# Side chain by side chain: a minibinder for a MarR regulator

The target is a MarR family transcriptional regulator from Odoribacter, possibly a single domain of it: MQNQIDTLRQLNYELIKNLGLFRQRAGLSFGQRHTLYHINAHQGLSIQELAELLQVDHSTMSRNVKKLMQADLVETFQDDADKRRKMIALSAVGRQVLDEATESINLTISNALQSLDEDEIENVITNLRKYSKALEGVR

The starting design is an 81-residue minibinder: MKPYVKALEKTAKHGQPPLFITAAKVVMKLLAEKNGGKKAEEVKAIYEHIKRLGKKADRDGDKEAAREALKAAKDLIAKYD

This is the structural model for those sequences.
């Protein structure tokens, strides 16, 4: 059991490194890309709600959002139910920049998968889905 | 193209060269797709020049390179949009 835990912990770090997850992509840090991704997936969240969703403190989220606004990648609008609550959405440019960053990661994955056959690819997907679900269950 | 001009201006103004280069790349892709053929190759070549200026602005804090990059990006849009 302990040897398997050590192996999985090491593999988690290796996957992060090899995917280049923390590498700047499309001019964006991981935190900024992650923020854009969730703004796109959950349009209409406030900064506070995004911080809670992503489990990031409010000041860190505010700094990420400020930089994205300065680049005109996100827009704010008022909540109809509460005019003091500012909501956040992607701009048209922000959507395209997110697509560019996604394309970069997809290319890395695509190149890695070229060394695997279809059965190996399906095994990776199946087992990673199981592992991810197990981890989600204990959050 | 108006949202892209705005993003290019803001990323240049706020000293964000890597985002500026990405916005310019998106512009290049859209204009190359729209124009096709030899004009697409011209658009791509101009983008490479803009990228070099943007990298110089990033590496050296070169404000003149940033201004030249912005001008070139706006000229690209004016010519091929």
């Amino acid at each position: 059991m302990q040897n398997q835990i050590d192996t999985l912990r090491q593999l988690n770090y290796e996957l992060i490194k090899n995917l280049g997850l923390f590498r700047q992509r499309a001019g964006l840090s991981f935190g900024q890309r992650h923020t854009l991704y969730h703004i796109n997936a959950h349009q209409g969240l406030s900064i506070q709600e995004l911080a809670e969703l992503l489990q990031v403190d409010h000041s860190t989220m505010s700094r990420n959002v400020k930089k994205l606004m300065q680049a005109d990648l996100v827009e704010t609008f008022q909540d109809d139910a509460d005019k003091r609550r500012k909501m956040i959405a992607l701009s048209a440019v922000g959507r395209q920049v997110l697509d560019e960053a996604t394309e970069s990661i997809n290319l890395t994955i695509s190149n890695a998968l070229q060394s695997l056959d279809e059965d190996e690819i399906e095994n990776v997907i199946t087992n990673l889905r199981k592992y991810s679900k197990a981890l989600e269950g204990v959050r | 193209m108006k949202p892209y001009v705005k993003a290019l201006e803001k990323t240049a103004k706020h000293g964000q060269p890597p985002l500026f280069i990405t916005a310019a790349k998106v512009v290049m892709k859209l204009l190359a797709e729209k124009n096709g053929g030899k004009k697409a190759e011209e658009v791509k070549a101009i983008y490479e020049h803009i990228k070099r200026l943007g990298k110089k602005a990033d590496r050296d804090g070169d404000k003149e390179a940033a201004r030249e990059a912005l001008k070139a990006a706006k000229d690209l849009i004016a010519k091929y949009d």

The site draws on three stretches of the target. One is a loop containing Q24, A26, G27 and L28. Another runs from K67 through the end of a helix at A71 to D72 and L73. The third is a helix presenting A92, V93, Q96, V97, E100 and E103. Together they offer a mix of nonpolar side chains, polar groups and negative charges.

Each trial mutates the best design so far, called the reference, and is compared with it. All structures and binding changes here are a model's predictions, not experimental observations.

## The binder's first helix

Trial 1 makes T11->E, and the variant ranks lower than the starting design. The mutation replaces a small, neutral side chain in the first helix with a longer, negatively charged one. An extra acid may be unwelcome near an acidic site, but the model cannot place either binder reliably, so there are no contacts to check that idea against.

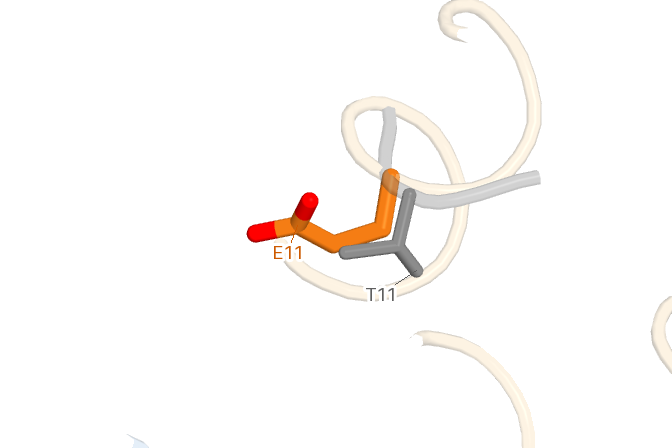
T11->E, with the old binder laid onto the new pose and no target residue near enough to draw; close-ups show the old side chain in gray, the new one in orange and target residues in blue. Only one of the repeated predictions is pictured each time, with dashes for its possible hydrogen bonds; the text follows the consensus of the predictions, so the two can differ.

Trial 2 changes the neighboring residue, K10->R, and ranks about the same. Lysine and arginine are both long and positively charged, so the chemistry changes little. Neither version settles into a dependable position on the target, and the starting design remains the reference.

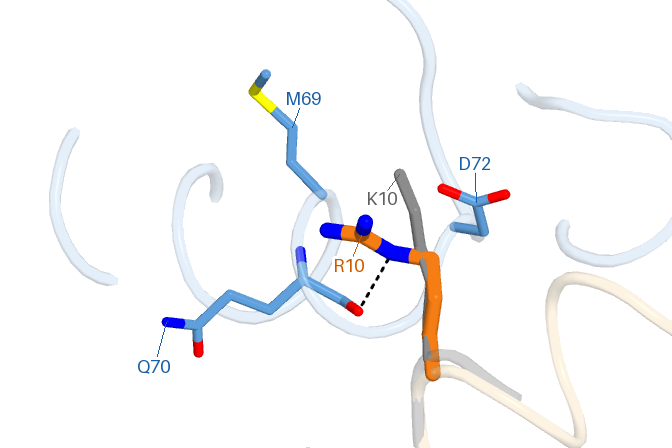
K10->R, with target residues M69, Q70 and D72.

## Nonpolar side chains on both helices

With L19->I, trial 3 ranks higher and becomes the reference. The model now places the binder with confidence, and I19, early in the second helix, rests against the target's L28 and A71. Isoleucine is the same size as leucine but branches closer to the backbone. That shape may fit better between these nonpolar residues, which come from separate stretches of the target.

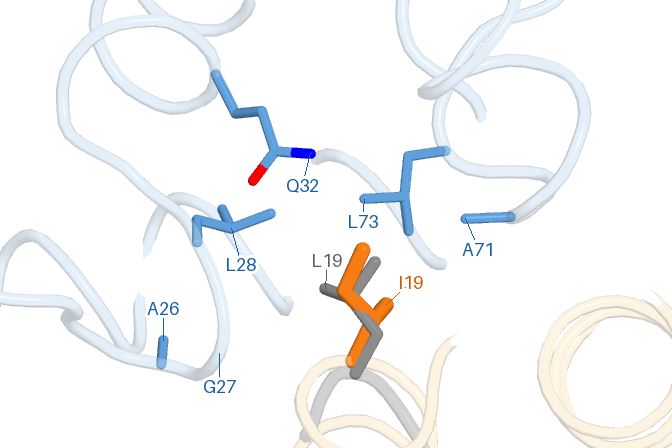
L19->I among target residues A26, G27, L28, Q32, A71 and L73.

Trial 4 tries Y4->F, which is predicted to bind more weakly. In the reference, Y4 lies near the start of the first helix, against the target's V93. Phenylalanine keeps the ring and drops only the hydroxyl, yet the binder's placement becomes uncertain. A contact with valine does not explain why that hydroxyl matters. Y4 stays.

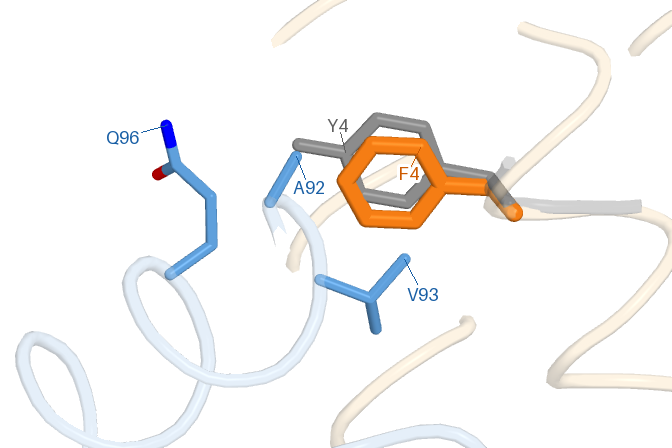
Y4->F beside target residues A92, V93 and Q96.

## Between the target's A26 and E100

Trial 5 combines T22->I and K25->I, and by the model the variant is far less likely to bind. Both positions are in the binder's second helix. T22 hydrogen-bonds to the backbone of the target's A26 and nestles against A26, V97 and E100, while binder K25 forms a salt bridge with E100. Isoleucine can supply neither the hydrogen bond nor the charge, and no reliable pose remains. Either mutation, or both, could be responsible.

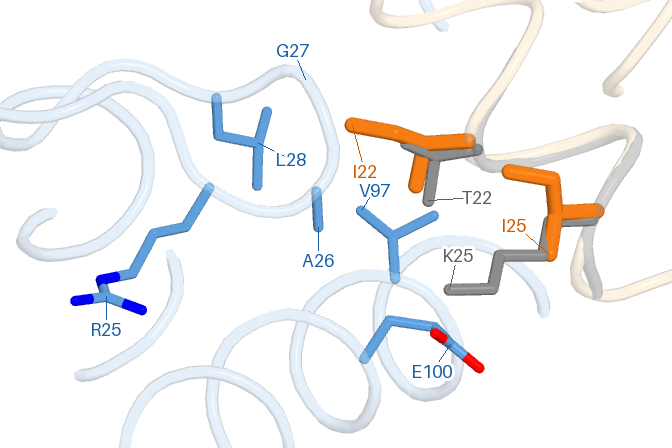
T22->I and K25->I, with the variant laid onto the earlier design's pose, near target residues including A26, V97 and E100.

Trial 6 makes T22->H alone and ranks far lower. The model again loses its confident placement, this time from a change at position 22 only. Histidine can form hydrogen bonds, so polarity does not seem to be enough. Its ring is probably too large, or wrongly shaped, to meet the target's A26 backbone while fitting beside V97 and E100. The reference keeps T22.

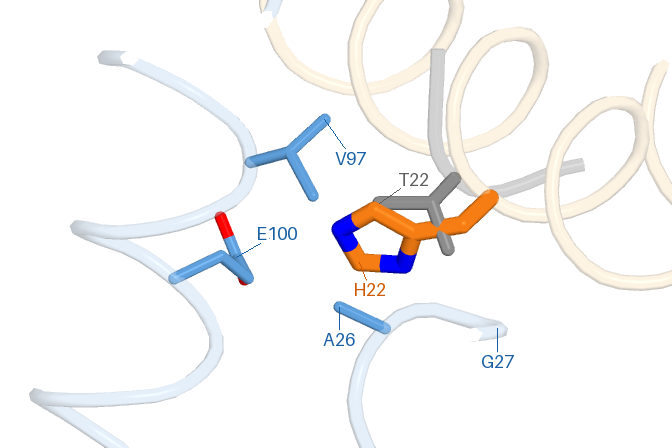
T22->H, with target residues A26, G27, V97 and E100.

## Against the target's V93, L28 and A71

In trial 7, A7->M is predicted to destabilize the complex. Binder A7 sets its methyl group against the target's V93, about a helical turn along from the binder's Y4. With methionine there, the binding arrangement is no longer well defined. Both residues are nonpolar, so size is the likelier problem: a long side chain may hold the first helix away from the target.

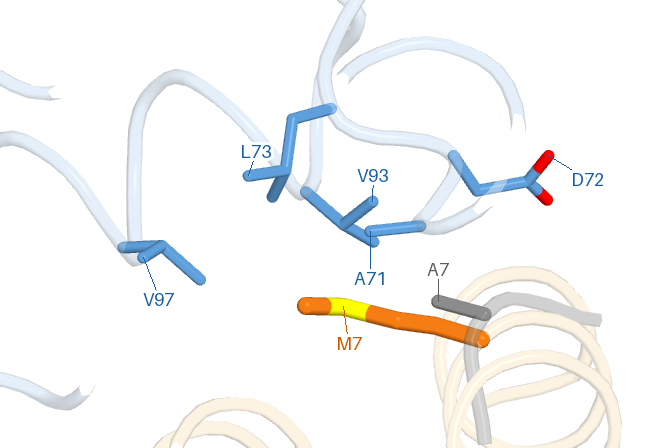
A7->M amid target residues A71, D72, L73, V93 and V97.

Trial 8, I19->F, is predicted to bind far more weakly. Where isoleucine fits against the target's L28 and A71, phenylalanine leaves the model unsure where the binder belongs. Leucine, isoleucine and phenylalanine are all hydrophobic, but only isoleucine gives a clear pose. This suggests a spot that selects for shape, and I19 stays.

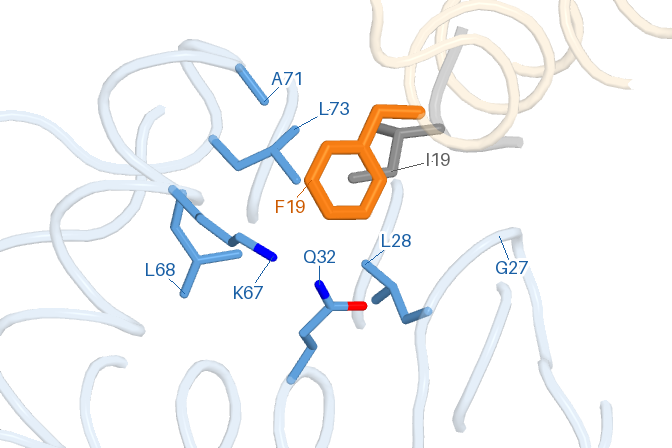
I19->F, with target residues including L28, K67, L68, A71 and L73.

## Polar contacts across the site

Trial 9 pairs K6->R with L30->Q and is more likely to bind, by the model. In the first helix, R6 does what K6 did, lying against the target's D72 and forming a salt bridge with it. In the second helix, L30 had no consistent contact with the target, whereas Q30 just grazes its Q96.

Arginine's broad charged group may engage the aspartate better, and glutamine may suit a polar edge better than leucine does. The trial cannot separate these effects. Both mutations join I19 in the reference.

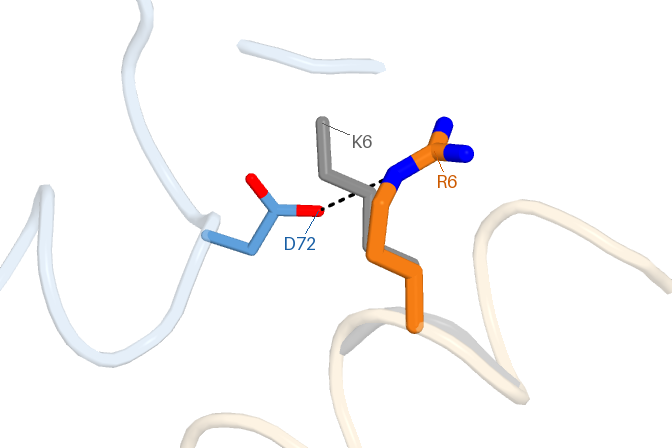
K6->R beside the target's D72.

Trial 10 brings together A7->G and T22->K, and ranks far lower. The variant has no dependable pose. Glycine removes the methyl group that met the target's V93 and tends to loosen helices. Lysine puts a long chain where threonine bonded to the target's A26 backbone. Although the target's E100 is close by, any attraction to it seems insufficient to compensate. The result fits the earlier sensitivity of position 22, though G7 may contribute.

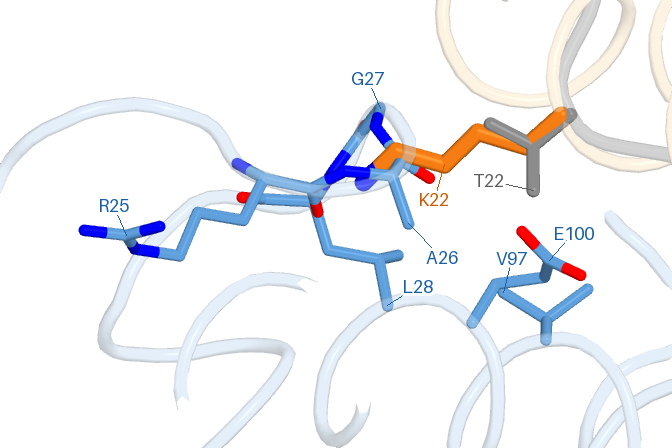
T22->K, with the variant laid onto the earlier design's pose, near target residues including A26, V97 and E100.

## Around the turn between the binder's helices

The mutation in trial 11 is H14->F, and it is predicted to bind more weakly. At the end of the first helix, both rings lie against the target's Q70, so the contacts alone do not explain the difference. Histidine's polar ring may simply be a better neighbor for a glutamine and the surrounding water. H14 is retained.

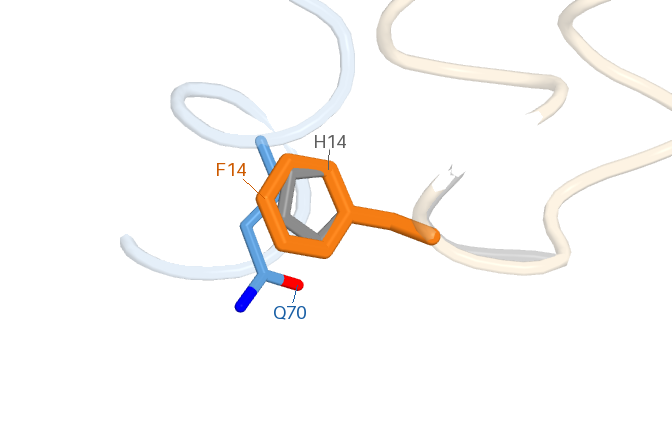
H14->F next to the target's Q70.

Trial 12 makes P18->L and leaves predicted binding about unchanged. Near the start of the second helix, proline and leucine each touch the target's G27. Glycine has no side chain, so leucine may find little extra surface to cover. The position tolerates the swap, but with no gain the reference keeps P18.

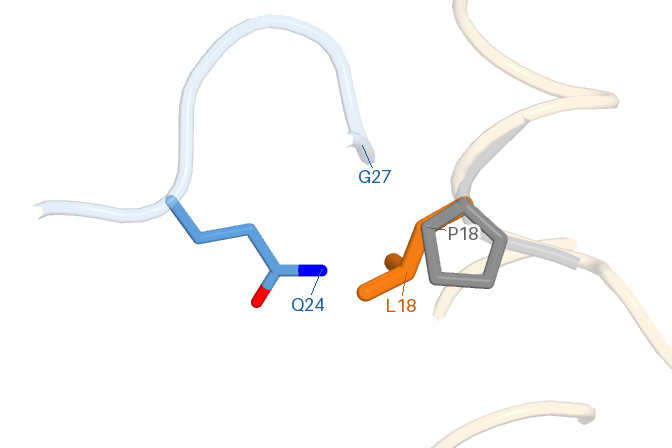
P18->L, with target residues Q24 and G27.

## Along the target helix from V93 to E103

Trial 13 tests K25->Y, which is predicted to destabilize the complex. Tyrosine still rests against the target's E100, but it cannot replace lysine's salt bridge. A turn farther along the binder's helix, K29 also loses its salt bridge to the target's E103. This acidic patch appears to favor an opposite charge over the surface of an aromatic ring, and K25 stays.

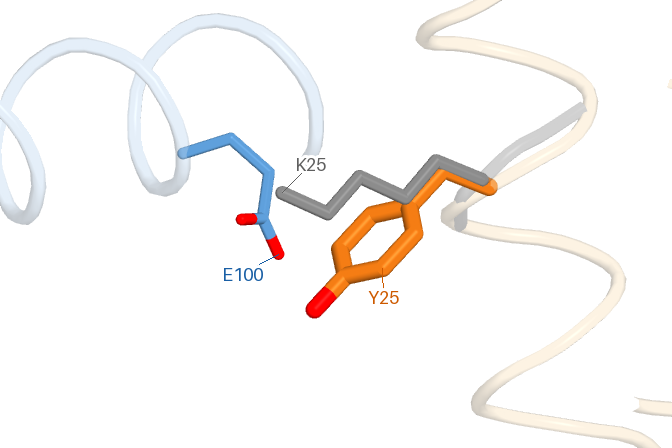
K25->Y beside the target's E100.

With Y4->S and T22->D, trial 14 is far less likely to bind, by the model. No trustworthy placement emerges. Serine removes the ring that covered the target's V93. Aspartate is close to threonine in size, but it lacks the hydroxyl and methyl groups and brings a negative charge toward the target's E100. Both positions have been sensitive to single mutations, so the loss cannot be assigned to either one.

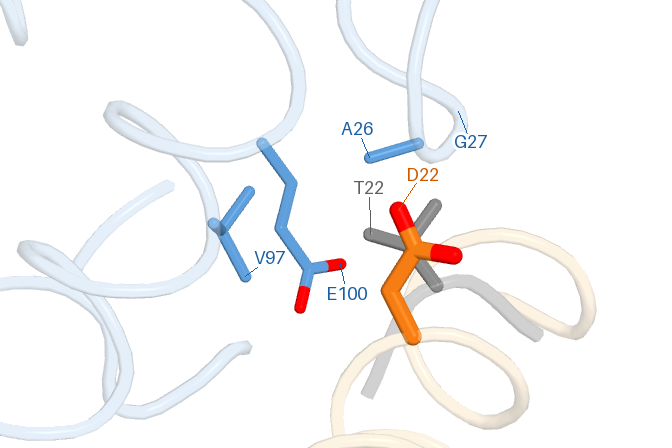
T22->D among target residues A26, G27, V97 and E100.

Trial 15 makes A23->V and is predicted to bind far more tightly. In the second helix, A23 made no lasting contact with the target, but valine reaches the target's V93. That residue already meets the binder's Y4 and A7, so it is now approached from both helices. The added methyl groups probably fill a gap and bury more nonpolar surface. V23 is carried into the reference.

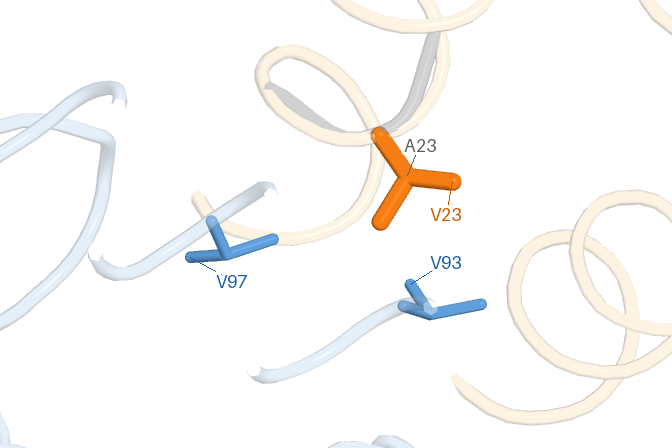
A23->V, with target residues V93 and V97.

Trial 16 combines A7->G and K29->R, and ranks lower. G7 gives up alanine's contact with the target's V93 and only brushes its A71 and D72. R29 keeps the salt bridge to the target's E100 but loses lysine's link to E103. Elsewhere, binder Y4 gains a contact with target Q96, while binder K10 loses its salt bridge to target D72.

These scattered changes suggest that the first helix shifts a little. Neither mutation is tested alone, so their shares are unknown, and neither is kept.

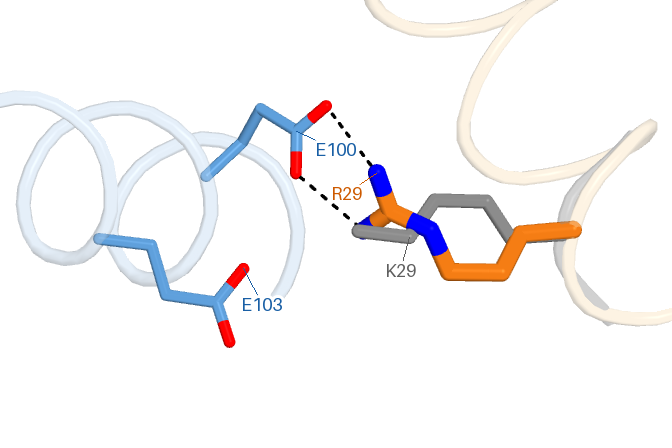
K29->R, with target residues E100 and E103.

## The whole interface

The best design overall is the one from trial 15, carrying K6->R, L19->I, A23->V and L30->Q. It ranks far higher than the starting design, and the model is confident in its interface.

Its sequence is: MKPYVRALEKTAKHGQPPIFITVAKVVMKQLAEKNGGKKAEEVKAIYEHIKRLGKKADRDGDKEAAREALKAAKDLIAKYD

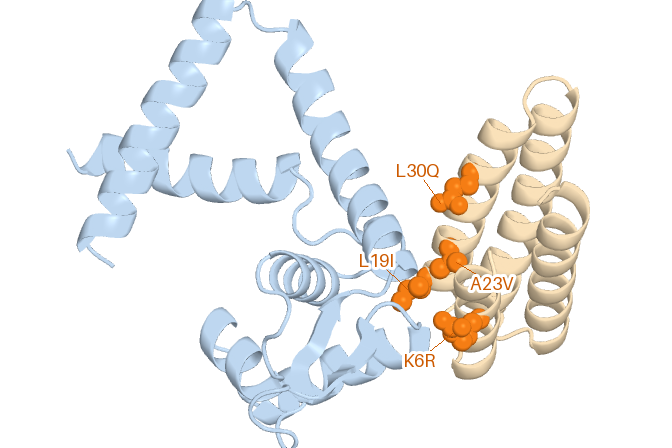
The whole final complex, with the target in pale blue, the binder in pale orange and the side chains that differ from the start as orange spheres.

The predictions favor a nonpolar center with closely fitted side chains. Binder I19 lies against the target's L28 and A71, and binder T11 also meets A71. The binder's Y4, A7 and V23 gather around target V93, while binder V26 rests against target Q96 and E100. Compact, branched residues are preferred at 19 and 23, alanine at 7 and tyrosine at 4. Extra bulk helps in the step from alanine to valine at 23, but methionine at 7 and phenylalanine at 19 are disfavored.

At binder position 22, the model favors threonine, which combines a hydrogen bond to the target's A26 backbone with a close fit against V97 and E100. Every variant that replaces it ranks far lower, although only histidine is tested alone. The binder's K10 and Q16 add hydrogen bonds to the target's backbone at M69 and K67, respectively.

Around this center, the predictions favor positive charges facing the target's acids: binder R6 and K10 toward D72, K25 toward E100, and K29 toward E100 and E103. Histidine is preferred to phenylalanine at binder position 14, while position 18 accepts proline or leucine. By the model, the changes to avoid are crowding the nonpolar center, replacing T22, putting glutamate at 11 and trading the charge at 25 for an uncharged side chain.